Biochemist: The target is a bacterial PadR-type transcription regulator, with this sequence: MFDEQADLAHEIVDRWVENHKKSMTTFLILLALSAHPMWAGELHRWLERVAGWSLTERGLHRVLQRMTNLGLIAYSRAESPKSGADRKVYAMTDFGRTVAQDIKTAGLVYVKNTEITQLYEEL

The starting minibinder, 72 residues long, is: SKKERKLAALIKEALEVVSDAIWDAGIILRAGLKQGASPEAVEEKLSKVRKSFREDMAEIKADMEEVMNSPD

The predicted pose of the binder on its target:
Amino acid sequence: MFDEQADLAHEIVDRWVENHKKSMTTFLILLALSAHPMWAGELHRWLERVAGWSLTERGLHRVLQRMTNLGLIAYSRAESPKSGADRKVYAMTDFGRTVAQDIKTAGLVYVKNTEITQLYEEL
Amino acid sequence: SKKERKLAALIKEALEVVSDAIWDAGIILRAGLKQGASPEAVEEKLSKVRKSFREDMAEIKADMEEVMNSPD
């Protein structure tokens, strides 16, 4: 009986976290690129540092490809100084900047509300 | 088991790839409708989603085959 509640709780939390990461990872990538262009390794380290998320190399490449397909970011190819290998350097597009700004104002304004932060800290 | 955990992770990844493709295709189709875009313009964008989907699924399939063929 209480095993069913623990299993339900795990599924609820896992699905919530999965959806949250999916939405926020794309927004955080846009924020990082708003500062300057980056290659995937820099983005990986940035995301791990600011959010504590460790995406696989393949998972991050998939996110970057999807964002490229939607026109949010674009890349140029550059040779790595260390390996000489061809690498993609990603930059936010003007469209990507507009989308990021609209996500901020349409979807994330509530994160600055003091009543929300007070209740969050008491939870 | 280790093999079961590896396969479960790959299945989860495959489901994410499917979900992502549906999500992105929906964005492209809805935006195209609002813009009155030509079928050719919409198809150009959808073809990129299809290409990414095929490539991602092929990578996952290869990893699944490797796990299935690995020793215990």

Where do they meet?

Structural biologist: Two binder helices lie against a helical site made of the target's K22, R58, R62, Q65, R66, N69 and L70. It is largely basic and polar, with one leucine. All structures and outcomes here are computed, and none has been checked by experiment.

Biochemist: The first step is E4A, at a glutamate in the binder's first helix with no stable target contact. What happens?

Structural biologist: It is predicted to bind more tightly and becomes the parent sequence, the baseline for comparison. A4 makes no stable contact either, but binder K12 now pairs with target E18, and binder I28 rests against target L70. The effect seems indirect, perhaps through alanine's preference for helices.

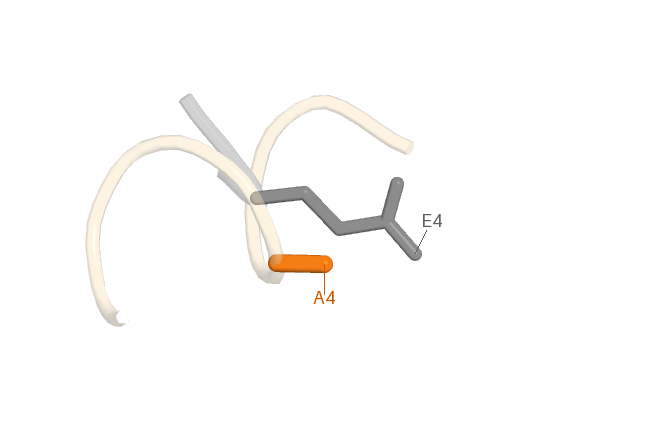
E4A, with no target residue near enough to draw; close-ups show old side chains in gray, new ones in orange and target residues in blue. Dashes in these pictures mark polar contacts in a single prediction; a bond that most other predictions lack is treated as absent in the text.

Biochemist: Binder D24, in the first helix, forms a salt bridge with target R66. What about D24V?

Structural biologist: That gives a large predicted loss, and the binder cannot be placed reliably. Valine has no charge to offer the arginine, which probably matters.

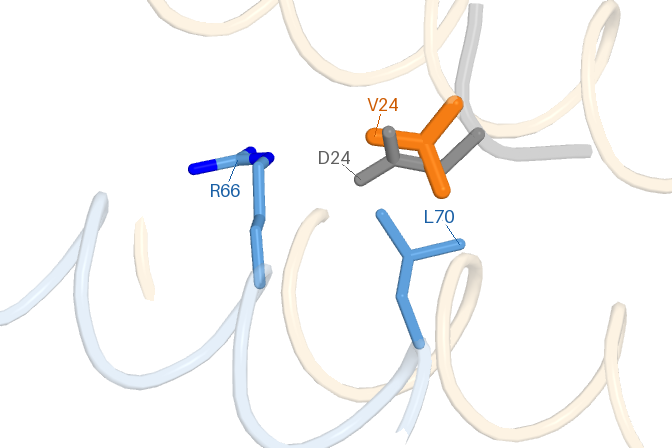
D24V beside target R66 and L70.

Biochemist: And D24W, replacing that same partner of target R66 with an aromatic ring?

Structural biologist: It too is predicted to bind far more weakly, with no trustworthy placement. Both a small and a large hydrophobe fall short, pointing to the missing carboxylate more than to size.

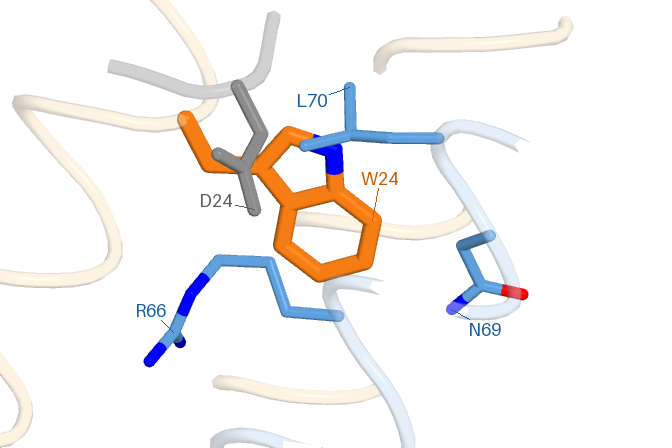
D24W with target R66, N69 and L70.

Biochemist: In the second helix, binder D63 pairs with target R58. How does D63N fare?

Structural biologist: It is predicted to bind more weakly. N63 only grazes R58. Binder E13 also loses its bridge to target R62, while binder D20 gains one. Asparagine keeps aspartate's shape, so the charge likely matters.

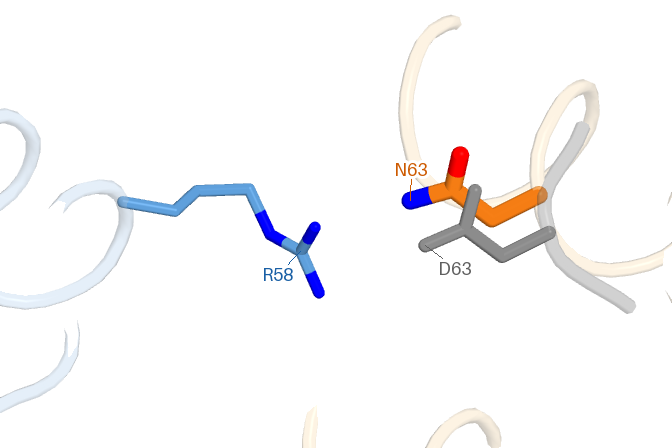
D63N next to target R58.

Biochemist: Nearby, binder E59 bridges to target R62. What if E59D shortens it?

Structural biologist: Predicted binding is essentially unchanged, so the parent sequence stays. D59 loses the bridge and just brushes target R58. That ion pair appears dispensable, perhaps because other acids surround R62.

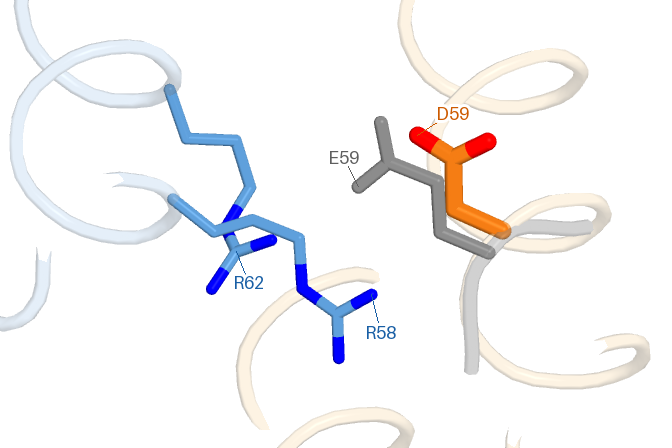
E59D with target R58 and R62.

Biochemist: Take E13Q+D24W+D63Y. Binder E13, in the first helix, bridges to target R58 and R62, while D24 pairs with R66 and D63 with R58.

Structural biologist: The predicted loss is large, and no convincing complex forms. Acids facing all three arginines disappear, but D24W alone does similar damage, so we learn little about the other two mutations.

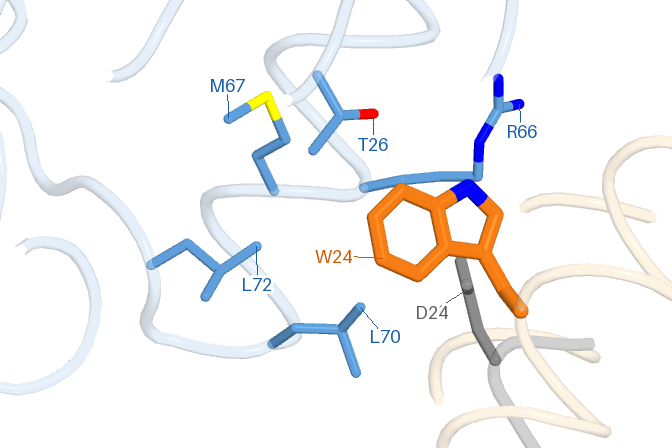
D24W amid target T26, R66, M67, L70 and L72.

Biochemist: What about D20W+K48Y+I60Y? Binder D20 bridges to target K22 and R66. In the second helix, K48 lies against target N69, and I60 skims R58 and R62.

Structural biologist: This is predicted to bind much more weakly, and its position is uncertain. Losing D20's double bridge is a plausible cause, though any of the three rings could crowd the interface.

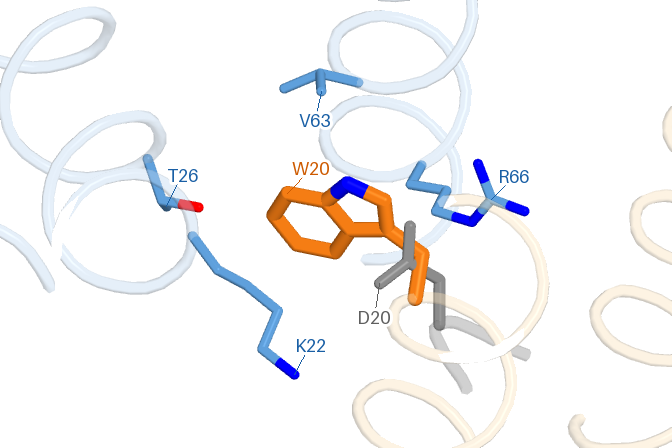
D20W with target K22, T26, V63 and R66.

Biochemist: Binder V17 sits against target R62 from the first helix. What does V17W do?

Structural biologist: It brings a large predicted loss. W17 reaches both R58 and R62, but binder E13 loses its bridge to R62, which pairs with binder D20 instead. Tryptophan can stack with arginine, yet here its bulk may disturb the ion pairs.

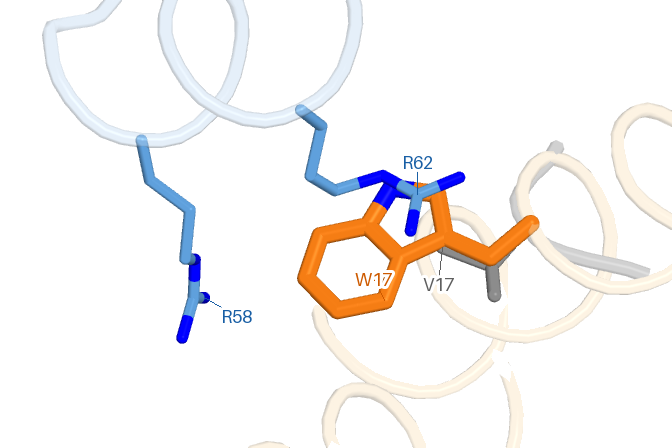
V17W against target R58 and R62.

Biochemist: Then L10E+E13D+D56W. Binder L10 grazes target R58, E13 bridges to R58 and R62, and D56, in the second helix, pairs with R62.

Structural biologist: The combination is predicted to bind more weakly. E10 and D13 both pair with R58, and W56 spreads over target R58, H61, R62 and Q65, hydrogen-bonding to Q65. However, binder I28 leaves target L70 and binder K48 leaves N69. New contacts at one end may cost the fit at the other.

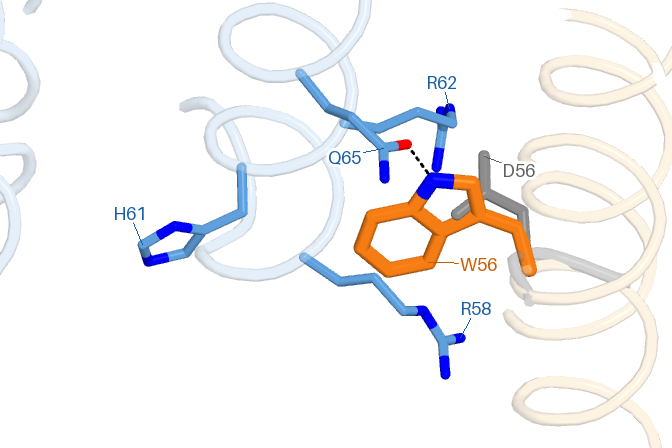
D56W with target R58, H61, R62 and Q65.

Biochemist: And K48L+V49R+E59Q, all in the second helix? Binder K48 rests on target N69, V49 brushes it, and E59 pairs with target R62.

Structural biologist: A large predicted loss follows. L48 has no lasting contact, Q59 lies against target R58, and R49 approaches target R66. Binder S52 loses its hydrogen bond to N69, and I28 leaves L70. Repulsion between the arginines is a reasonable suspect, though not isolated.

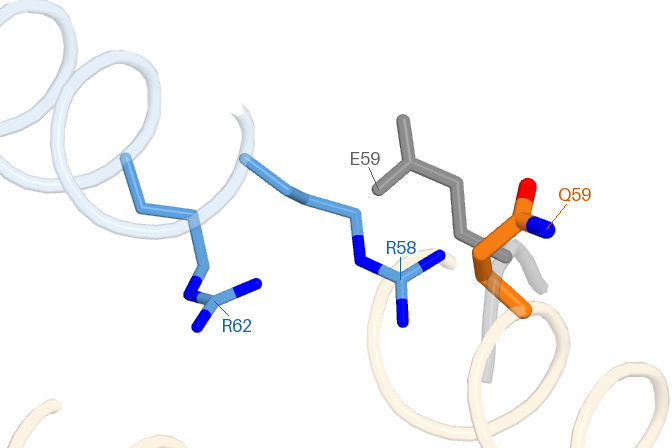
E59Q near target R58 and R62.

Biochemist: Consider W23E+D56N+E59L. Binder W23, in the first helix, lightly touches target R66, while D56 and E59 both pair with R62.

Structural biologist: That is a predicted gain, and it becomes the parent sequence, keeping E4A. E23 skims target K22 and R66, and L59 skims R58. N56 stays against R62 and hydrogen-bonds to target Q65, as binder S52 and E55 now do too. This polar network may outweigh the lost bridges, but no single mutation can take the credit.

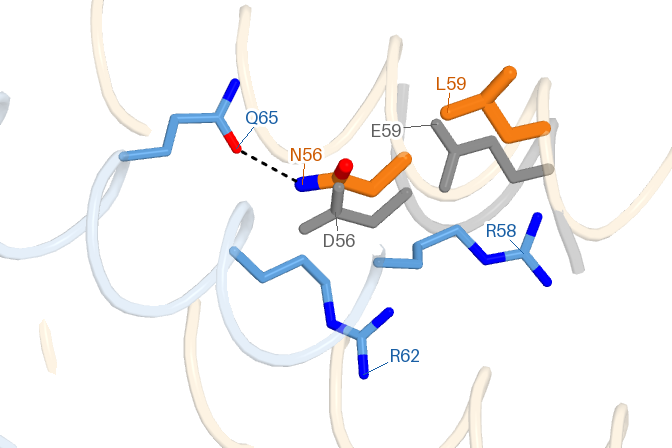
D56N and E59L with target R58, R62 and Q65.

Biochemist: What of E13F+S52D+D63N? Binder E13 bridges to target R58 and R62, S52 hydrogen-bonds to Q65 and N69, and D63 pairs with R58.

Structural biologist: It is predicted to bind far more weakly. F13 lies against both arginines without pairing, D52 touches Q65 without the hydrogen bonds, and N63 hardly reaches R58. Binder E55 also loses its bond to Q65. Eroding the ion pairs and polar network together probably explains it.

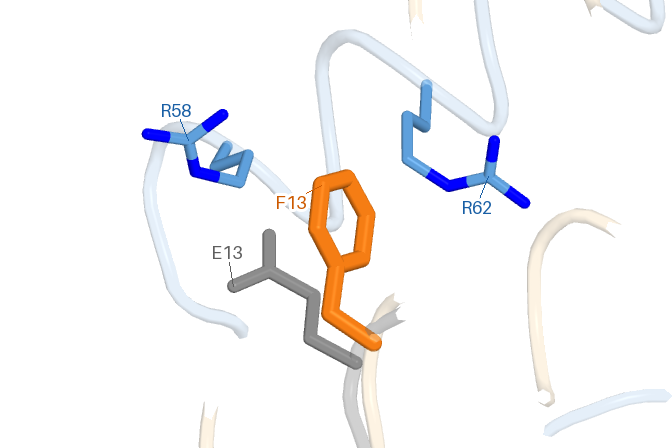
E13F beside target R58 and R62.

Biochemist: E13D+S52A+I60V trims three side chains. Binder E13 spans target R58 and R62, S52 bonds to Q65 and N69, and I60 grazes R58.

Structural biologist: Small as the mutations are, the predicted loss is large. D13 pairs only with R62, A52 touches Q65 but has no hydroxyl to bond with, and V60 still grazes R58. Glutamate's reach and serine's hydroxyl may both matter.

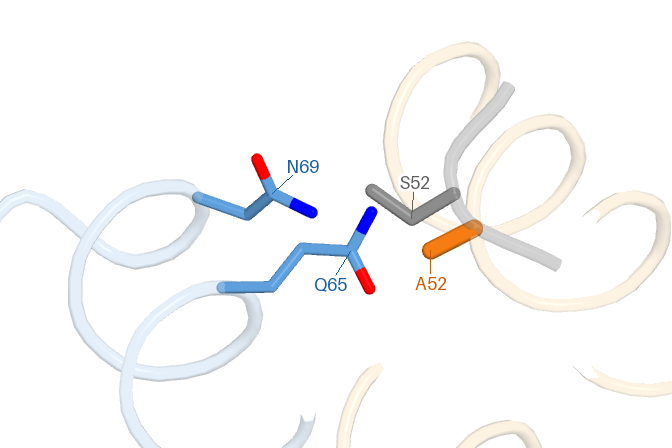
S52A with target Q65 and N69.

Biochemist: How about E23L+D24T+K48D? Binder E23 skims target K22 and R66, D24 pairs with R66, and K48 rests on N69 with a backbone hydrogen bond.

Structural biologist: The variant is predicted to bind much more weakly. L23 lies against R66, T24 against R66 and L70, and D48 scarcely meets N69. Binder D20 also loses its bridge to K22. As before, nonpolar contact seems a poor substitute for D24's charge, although the other mutations may contribute.

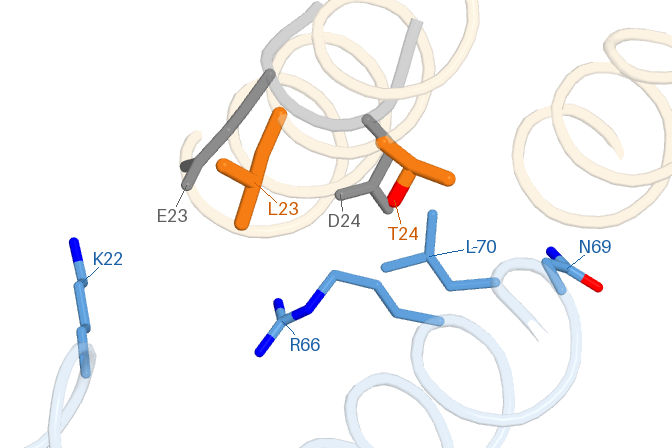
D24T and E23L with target K22, R66, N69 and L70.

Biochemist: And E16L+D24P+I60P? Binder E16 now pairs with target R62, D24 pairs with R66, and I60 brushes R58.

Structural biologist: That means a large predicted loss. L16 only grazes R62, P24 sits against R66 and L70, and P60 still brushes R58. Both salt bridges go, and a proline in each helix likely strains the backbone.

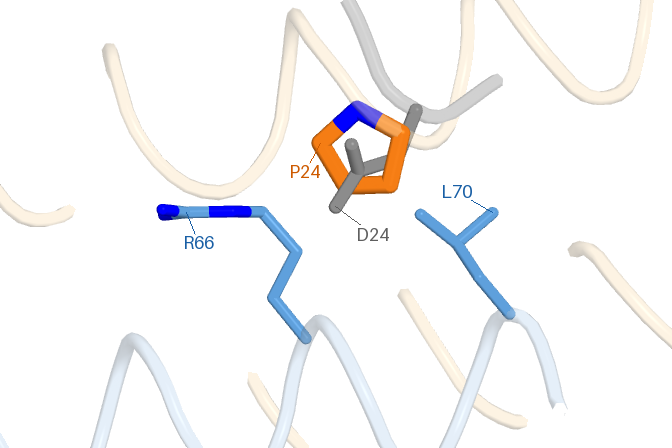
D24P next to target R66 and L70.

Biochemist: Binder L59 makes only glancing contact with target R58. Does L59I change anything?

Structural biologist: Predicted binding stays about level, and the parent sequence stands. I59 sits more closely against R58, while binder K48 loses its backbone hydrogen bond to N69. As with E59D, position 59 looks tolerant.

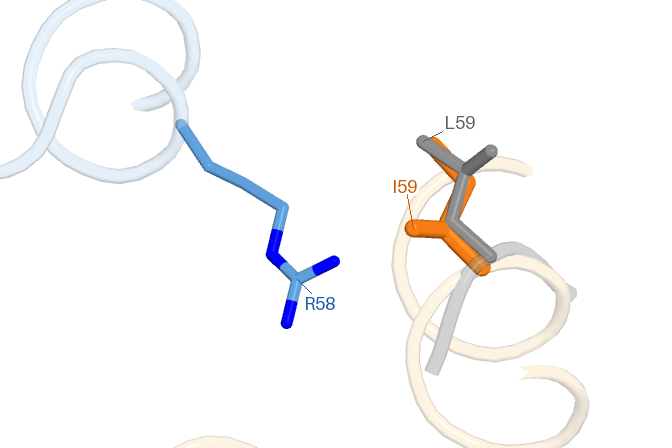
L59I beside target R58.

Biochemist: What about D20N+N56Y+D63F? Binder D20 bridges to target K22 and R66, N56 touches R62 and bonds to Q65, and D63 pairs with R58.

Structural biologist: It is predicted to bind far more weakly, with no dependable binding arrangement. Removing acids from both helices is a likely cause, but the two rings could also interfere.

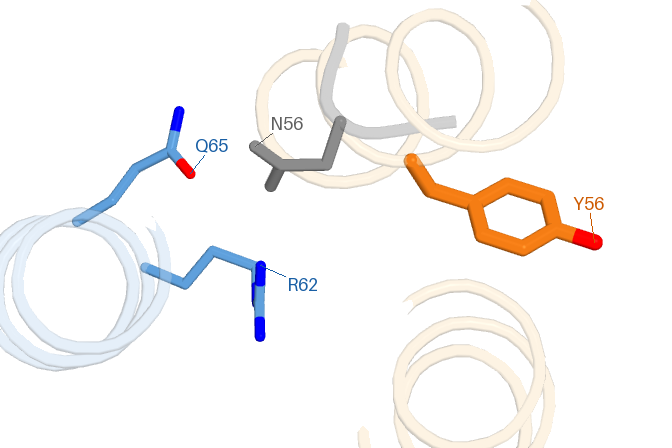
N56Y with target R62 and Q65, the variant laid onto the earlier design's pose.

Biochemist: Binder I28, in the first helix, rests against target L70. What does I28N do?

Structural biologist: The result is a predicted loss. N28 hardly touches L70, and binder K48 loses its backbone bond to N69. Since L59I sheds that bond harmlessly, the likelier cause is a polar amide facing leucine.

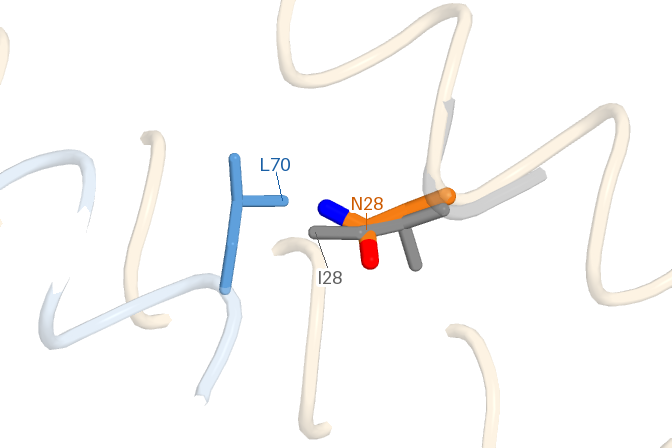
I28N next to target L70.

Biochemist: Which design comes out best overall?

Structural biologist: The one carrying E4A+W23E+D56N+E59L. It is predicted to bind far more tightly than the start, with a confidently modelled interface: SKKARKLAALIKEALEVVSDAIEDAGIILRAGLKQGASPEAVEEKLSKVRKSFRENMALIKADMEEVMNSPD

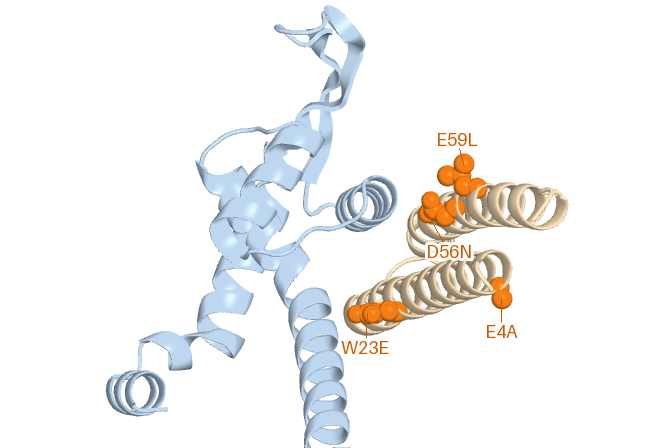
The whole final complex, with the target pale blue, the binder pale orange and side chains that differ from the start as orange spheres.

Biochemist: So what does this target want from a binder?

Structural biologist: The predictions favor acids facing its basic residues: binder D24 for target R66, D63 for R58, D20 for K22 and R66, E13 for R58 and R62, and E16 for R62. Single mutations support D24 and D63, while the evidence for the others comes from combinations.

They also favor hydrogen-bonding side chains at binder S52, E55 and N56 around target Q65, with S52 and K48 meeting N69. Binder position 17 suits a compact residue such as valine against R62, and position 28 a hydrophobe against L70. Position 59 is flexible.

The things to avoid are removing those acids, especially D24, bulk at 17, a polar residue at 28, and probably helix prolines or a positive charge near target R66.